# Nanobody Mutations Against a Bacteroidota SCP Domain-Containing Protein

The target was an SCP domain-containing protein from Bacteroidota.

Target sequence: MLKLVNDTRLAGCNCGTTVMPPVAALTWNINLGAAAIGHSKYIASIKSLTHSSANGDNVGARVKATGYNWTTVGENIAVGQTTEVQVFNDWIKSEDHCKNIMNAAFKEMGAAKTDNYWVQDFAAK

Starting nanobody, numbered sequentially along the chain: QVQLVETGGGLVQAGGSLRLSCAASGRTSDIGTMAWFRQAPGTEREFVALIDWEDKTKYADSVKGRFVISRDNDKNMAYLQMNSLKSEDTAIYYCGAIPKGISGPRHHSDLYDYWGQGTQVTVSS

Here is the predicted structure of the unmutated complex.
Amino acid sequence: MLKLVNDTRLAGCNCGTTVMPPVAALTWNINLGAAAIGHSKYIASIKSLTHSSANGDNVGARVKATGYNWTTVGENIAVGQTTEVQVFNDWIKSEDHCKNIMNAAFKEMGAAKTDNYWVQDFAAK
Amino acid sequence: QVQLVETGGGLVQAGGSLRLSCAASGRTSDIGTMAWFRQAPGTEREFVALIDWEDKTKYADSVKGRFVISRDNDKNMAYLQMNSLKSEDTAIYYCGAIPKGISGPRHHSDLYDYWGQGTQVTVSS
């Protein structure tokens, strides 16, 4: 996943009708990975796509709970894709998901999959 | 916290117009994107229109060309001008807001942490 994201970030792309210029590569962050694992398990257990936790927390609260003090944070979720290439391409085709991937403000990412539920978290300190 | 209060709902004849207002109070510096959603009986809450902090707008296809979203940051207000109303526009209209610094697919209601109580719009033939 990180390589797919960084290859696209370094090349630039179009998100819908918006031209997104090349942006710096992301680094993997263990706290973002932990938040992504936890949320992927939750949405798989309830068989529902939601950015909300059982207690109503958003991605910002989940990431902060790992000890990551973000200034900006974003999340992409999906269900049903069987490969990272499939889910990545589907996110790129969706304007707001693509804009998360291409967001110049993000410095770090984490990602996880549970069953066929995919979570991708981005942030900067 | 942030509180949102909708006003301007009511009964209107098909082809008529209404203007909805959303007043924000409390920690208004925590507000990013503001949006309108609507819910008819027996349906899920659906996206209507959004406006971000740069005054960029998006609309659902069903309201494009008929509805106009705007915001007044000095008054902490968002507005929905609804023209050429149809019976299909009958719903409870909700004002929602995304916390500042949260990024994601803004047409998804679960990205919004702040909600008003809703205002009824009824379009009669």

All structures and binding effects described here were computed, not measured.

## 1. Variant S103N/G104N

In the binder's CDR3, Ser103 formed a backbone hydrogen bond with target Val73 and also bonded to Asn100, while Gly104 only grazed target Glu75, Asp96 and Asn100. Replacing both with asparagine was predicted to weaken binding relative to the starting design, the first incumbent. No reliable pose emerged; the loop may have needed glycine's small size or conformational freedom.

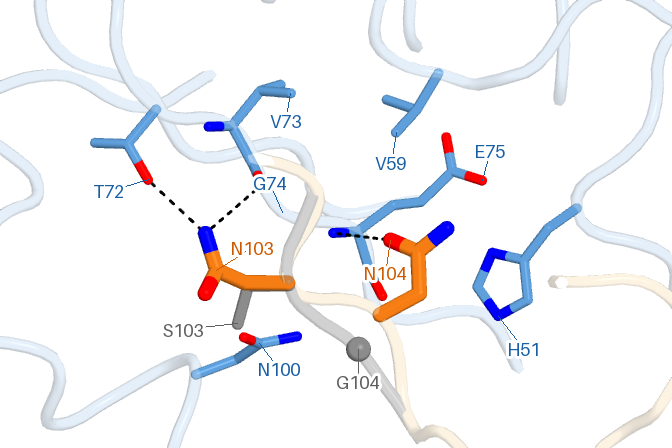
S103N/G104N near target Val73, Glu75 and Asn100, with old side chains gray, new ones orange and target residues blue. The close-ups each come from a single predicted structure, whose polar contacts are dashed; the text goes by what most predictions agree on, which may be fewer bonds.

## 2. Variant G101A/G104S

Gly101 of CDR3 hydrogen-bonded through its backbone to target Thr72 and Val73, whereas Gly104 made only glancing contact. This variant was a poorer predicted binder. Its placement was uncertain, suggesting that at least one glycine site could not accommodate even a small side chain.

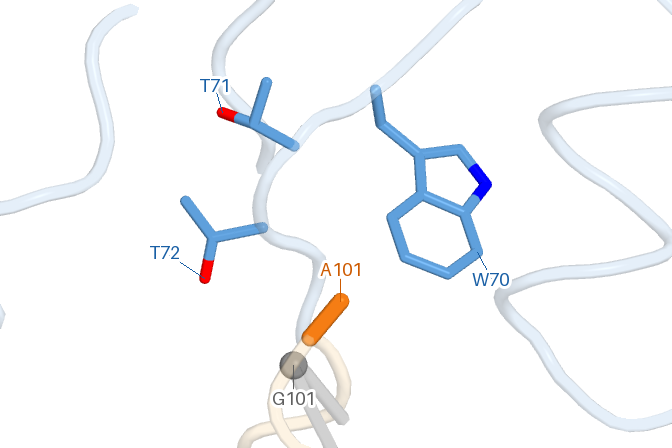
G101A beside target Trp70, Thr71 and Thr72.

## 3. Variant S103G/D113R

The binder's Ser103 bonded to target Val73 and Asn100, and Asp113, late in CDR3, lay against target Asn58 and hydrogen-bonded to it. Together the mutations weakened predicted binding. The complex was not well defined, but losing a hydroxyl at one site and reversing the charge at the other could each have cost a hydrogen bond.

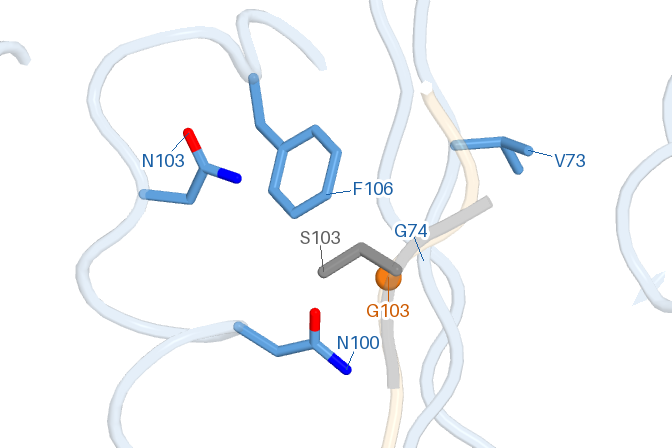
S103G near target Val73, Asn100 and Phe106.

## 4. Variant S103F/G104N

An aromatic ring replaced Ser103, the partner of target Val73 and Asn100, and an amide replaced the lightly contacting Gly104. Predicted binding declined. No dependable pose was found, and the G104N mutation shared with variant 1 may have contributed to both results.

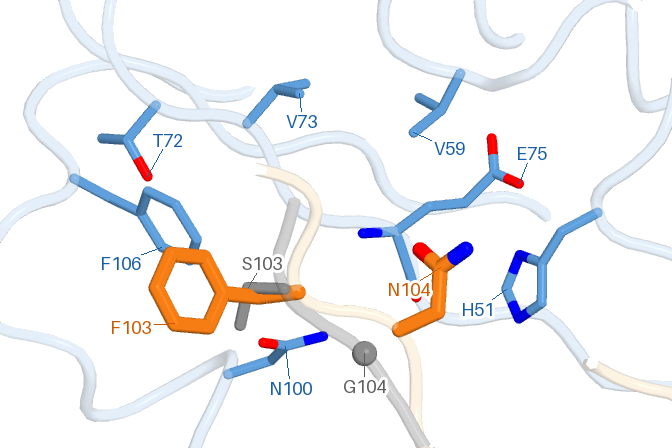
S103F/G104N near target Val73, Glu75, Asn100 and Phe106.

## 5. Variant S103D/R106S

Alongside Ser103 and its bonds to target Val73 and Asn100, this variant altered CDR3's Arg106, which held target Asp96 by a salt bridge and a backbone hydrogen bond but lay near the like-charged Lys99. It was a much poorer predicted binder. No pose could be trusted, though making the loop more negative near target Glu75 and Asp96 was a plausible liability.

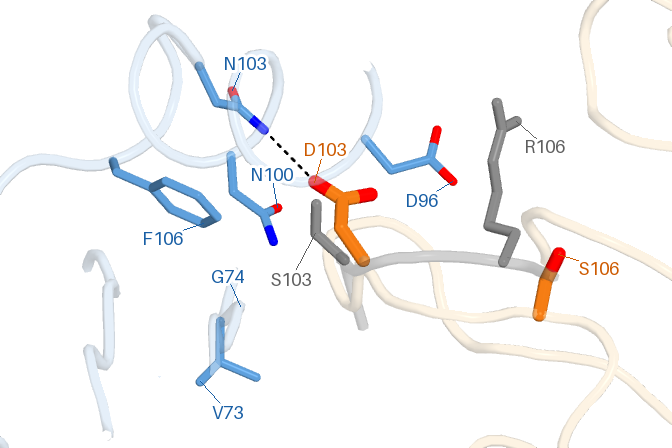
S103D/R106S near target Val73, Asp96 and Asn100.

## 6. Variant S103R/D110T

Ser103 bonded to target Val73 and Asn100, while Asp110 of CDR3 rested against target Thr50 and His51, hydrogen-bonding to Thr50 and the His51 backbone. The pair was predicted to strengthen binding and became the incumbent.

Arg103 lost the Asn100 bond but formed backbone bonds with both Val73 and Glu75, and packed against Val73 and Phe106. Thr110 retained the Thr50 packing and the His51 backbone bond, and its own backbone bonded to target Ser52. Arginine's long aliphatic stem and the added backbone bonds may have helped, although neither mutation could be credited alone.

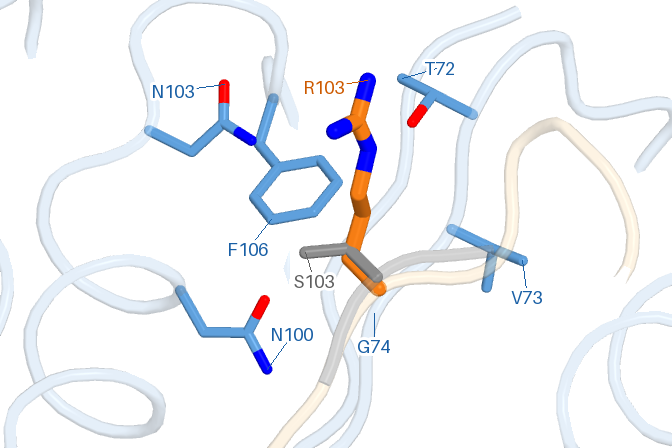
S103R beside target Val73, Asn100 and Phe106.

## 7. Variant G101A/R106M

The binder's Gly101 bonded to target Thr72 and Val73, and Arg106 paired with target Asp96. Against the new incumbent, predicted binding weakened sharply. The model gave no credible arrangement; as in variant 2, a methyl group at 101 may have disturbed the backbone pairing, and methionine could not form a salt bridge.

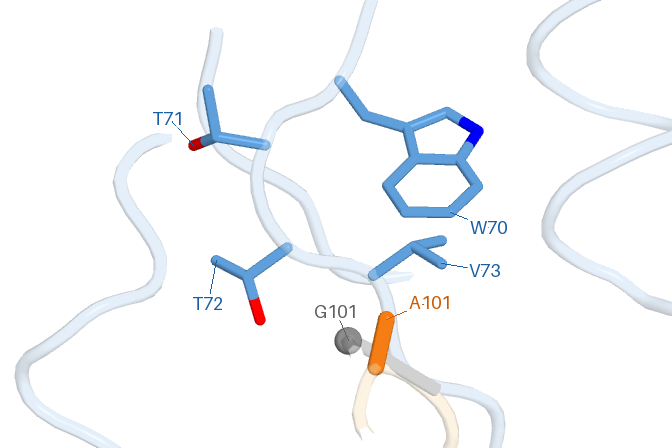
G101A beside target Trp70, Thr72 and Val73.

## 8. Variant G101W/R103E

Gly101 and Arg103 both made backbone bonds to the target strand around Val73, and Arg103 also leaned on Phe106. Their replacement gave a far poorer predicted binder. The pose was unresolved, but tryptophan might have crowded the strand, and glutamate brought negative charge toward target Glu75.

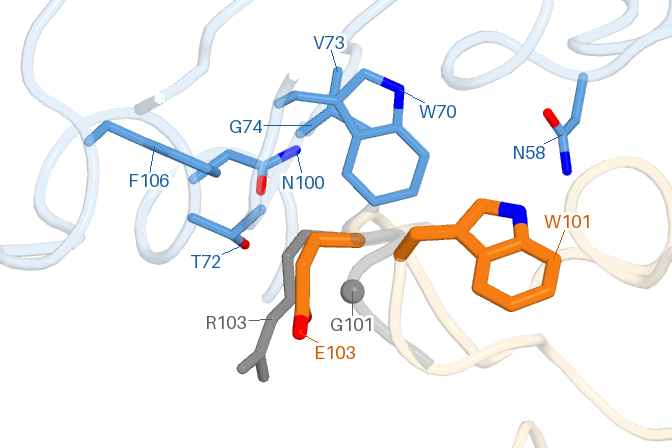
G101W/R103E laid onto the incumbent's pose, near target Trp70, Thr72, Val73 and Phe106.

## 9. Variant R103L/R106W

The two binder arginines contacted target Val73, Glu75 and Phe106 (Arg103) and Asp96 (Arg106). Exchanging them for hydrophobic residues was predicted to weaken binding greatly.

Leu103 kept the Val73 backbone bond and Phe106 contact, but lost the Glu75 bond and Val73 packing. Trp106 merely rested against Asp96, which gained a salt bridge to binder Lys58 and a hydrogen bond to binder His107. Binder Ile102 lost its packing on target Val59. The reduced backbone bonding may have outweighed the gains.

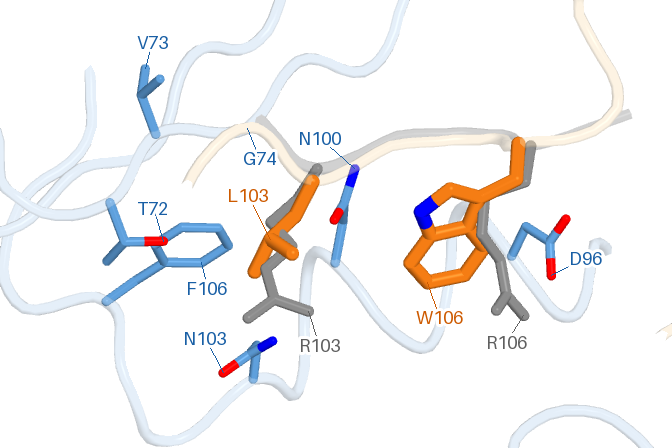
R103L/R106W near target Val73, Asp96 and Phe106.

## 10. Variant K58V/T110R

Lys58, in CDR2, formed a salt bridge with target Glu95, and Thr110 fitted against the target's Thr50–Ser52 loop. Predicted binding fell steeply with these mutations. No convincing pose was obtained; valine removed the charge pair, and arginine may have been too long for a site previously occupied by short polar residues.

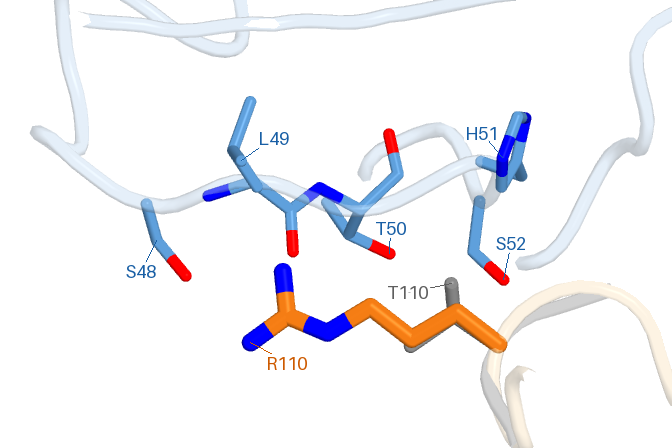
T110R laid onto the incumbent's pose, beside target Thr50, His51 and Ser52.

## 11. Variant R103Q/G104V

Binder Arg103 contacted target Val73, Glu75 and Phe106, while Gly104 sat at the edge of Glu75, Asp96 and Asn100. The result was a much poorer predicted binder. Its position was unreliable, but β-branched valine would have sharply restricted any backbone shape that depended on glycine.

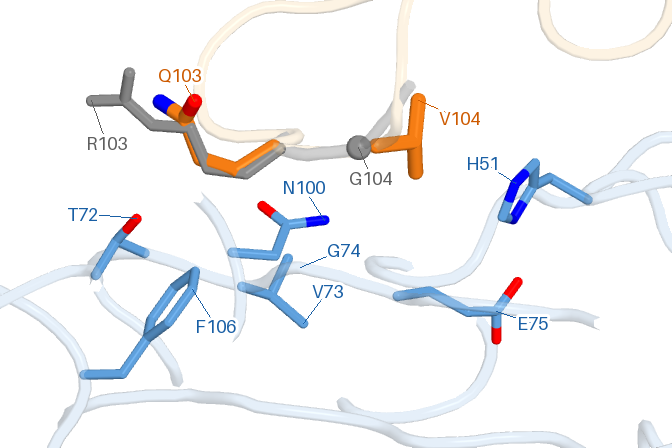
R103Q/G104V near target Val73, Glu75, Asn100 and Phe106.

## 12. Variant T110Q/D113F

The binder's Thr110 and Asp113 hydrogen-bonded to the target's His51–Ser52 backbone and Asn58, respectively. Enlarging both was predicted to weaken binding substantially. Contacts could not be assigned with confidence, though glutamine may have overshot its partner and phenylalanine lacked a polar group for Asn58.

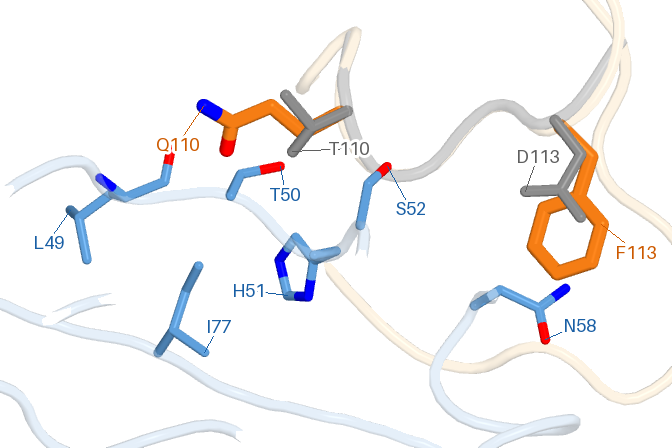
T110Q/D113F laid onto the incumbent's pose, near target Thr50, His51, Ser52 and Asn58.

## 13. Variant R103L/D113E

Leucine replaced Arg103, which lay against target Val73 and Phe106, and glutamate lengthened Asp113, the partner of target Asn58. This too was a far poorer predicted binder. With no settled pose, the cause remained open: R103L had also appeared in variant 9, but an extra methylene at 113 could have displaced a hydrogen bond.

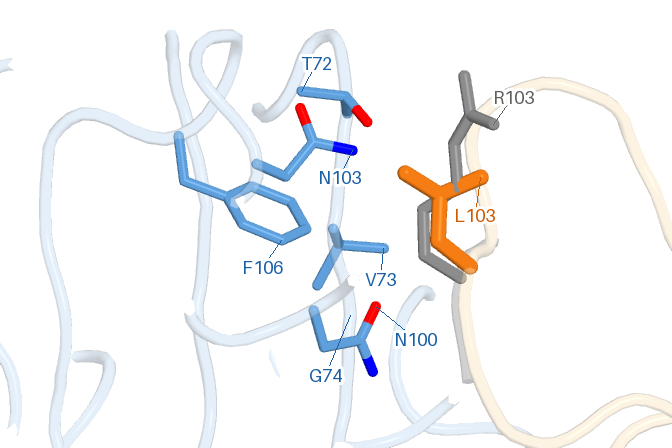
R103L beside target Val73, Asn100 and Phe106.

## 14. Variant R103S/G104D

Arg103, in contact with target Val73, Glu75 and Phe106, reverted to serine, and Gly104, skirting target Glu75, Asp96 and Asn100, became aspartate. Predicted binding dropped heavily. The geometry was uncertain, but serine had supported a pose in the starting design, which cast suspicion on an aspartate placed near two target carboxylates.

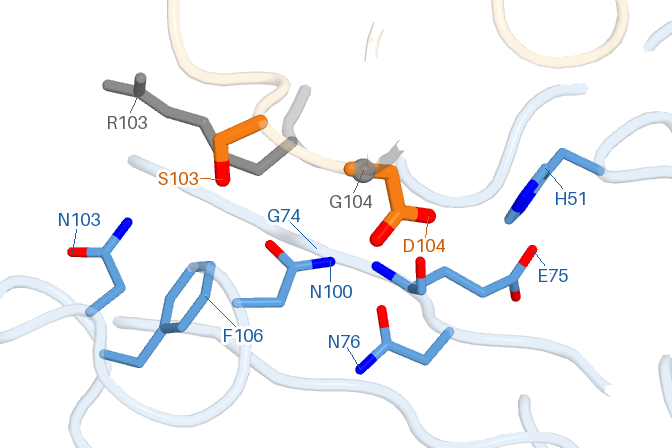
R103S/G104D laid onto the incumbent's pose, near target Glu75, Asn100 and Phe106.

## 15. Variant G104Q/P105L

Gly104 had little contact with the target, whereas its CDR3 neighbor Pro105 packed against target His51 and His97. Changing both was predicted to weaken binding severely. No reliable complex resulted, possibly because flexible glycine and rigid proline together set the loop's turn.

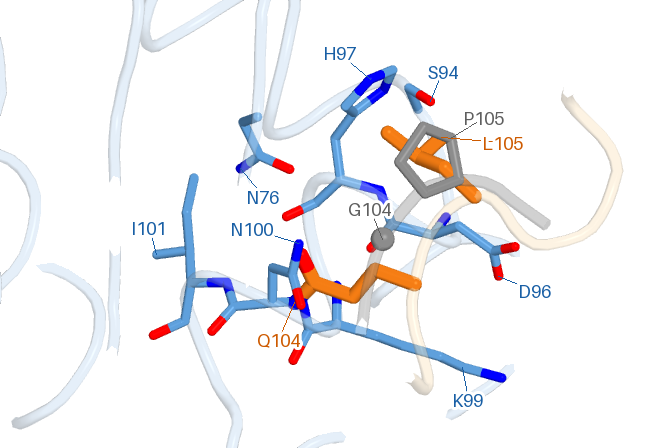
G104Q/P105L laid onto the incumbent's pose, near target Asp96, His97 and Asn100.

## 16. Variant I102V/D113Y

Ile102 of CDR3 made hydrophobic contact with target Val59 and Trp70, and Asp113 bonded to target Asn58. The variant was a considerably poorer predicted binder. Its pose was indeterminate; valine removed only one carbon, so the bulky tyrosine was perhaps the greater disturbance, although the effects were not separated.

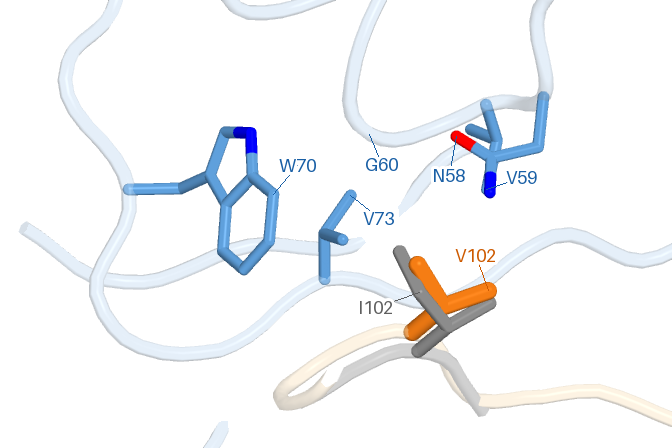
I102V near target Asn58, Val59 and Trp70.

## 17. Variant K58D/R106Y

Binder Lys58 formed a salt bridge with target Glu95, and Arg106 formed one with Asp96 while lying near Lys99. Replacing both was predicted to strengthen binding greatly, and this variant became the incumbent.

Asp58 made no persistent target contact, and Tyr106 kept only the backbone bond to Asp96. Elsewhere, binder Arg103 gained a hydrogen bond to target Thr72, the Gly104 backbone bonded to Asn100, and Pro105 packed against Asp96. Ile102 lost its packing on Val59 and Trp70, as did Arg103 on Val73.

The loop may have settled into a better fit. Relief of repulsion from Lys99 could have helped, but serine, methionine and tryptophan at 106 also removed that charge, in variants that fared poorly. The contacts did not fully explain the gain or assign it to either mutation.

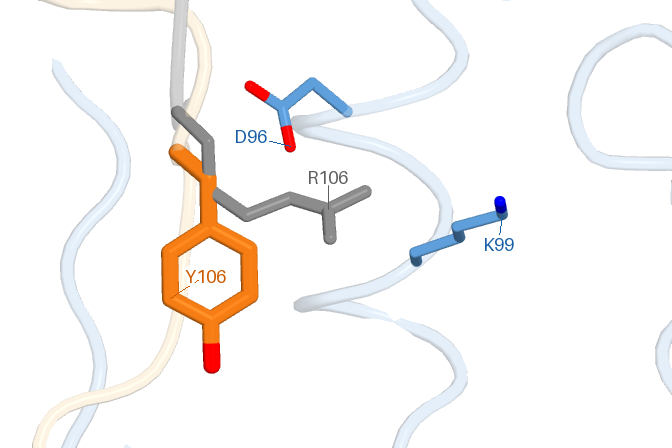
R106Y beside target Asp96 and Lys99.

## What the Predictions Favored

The best design carried K58D/S103R/R106Y/D110T. It was a far better predicted binder than the starting nanobody, with a confidently modelled interface.

Final sequence: QVQLVETGGGLVQAGGSLRLSCAASGRTSDIGTMAWFRQAPGTEREFVALIDWEDKTDYADSVKGRFVISRDNDKNMAYLQMNSLKSEDTAIYYCGAIPKGIRGPYHHSTLYDYWGQGTQVTVSS

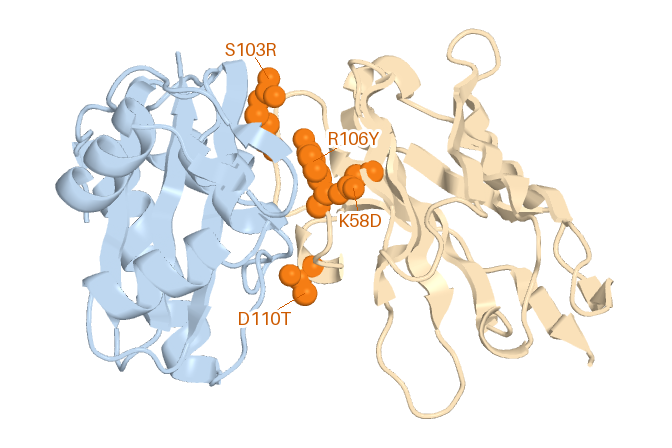
The final complex, with the target pale blue, the binder pale orange and side chains that differ from the start shown as orange spheres.

CDR3 carried the interface, much of it through backbone hydrogen bonds. Against the target's Thr72–Val73 strand, the predictions favored glycine at binder position 101 and arginine at 103, which also reached Phe106. Near target Asp96, His97 and Asn100, they favored a Gly104–Pro105 turn followed by Tyr106, paired with Asp58 in CDR2; neither original salt bridge was required. Binder His107 and His108 added contacts with Asp96 and His97, and Leu111 with His51. Short polar side chains suited the remaining sites, with Thr110 on the target's Thr50–Ser52 loop and Asp113 on target Asn58, which Ile102 also touched.

The predictions argued against any side chain at 101 or 104, acidic residues at 103, and longer or bulkier residues at 110 and 113. Because every variant combined two mutations, and most gave no reliable pose, these preferences remained tentative for any single position.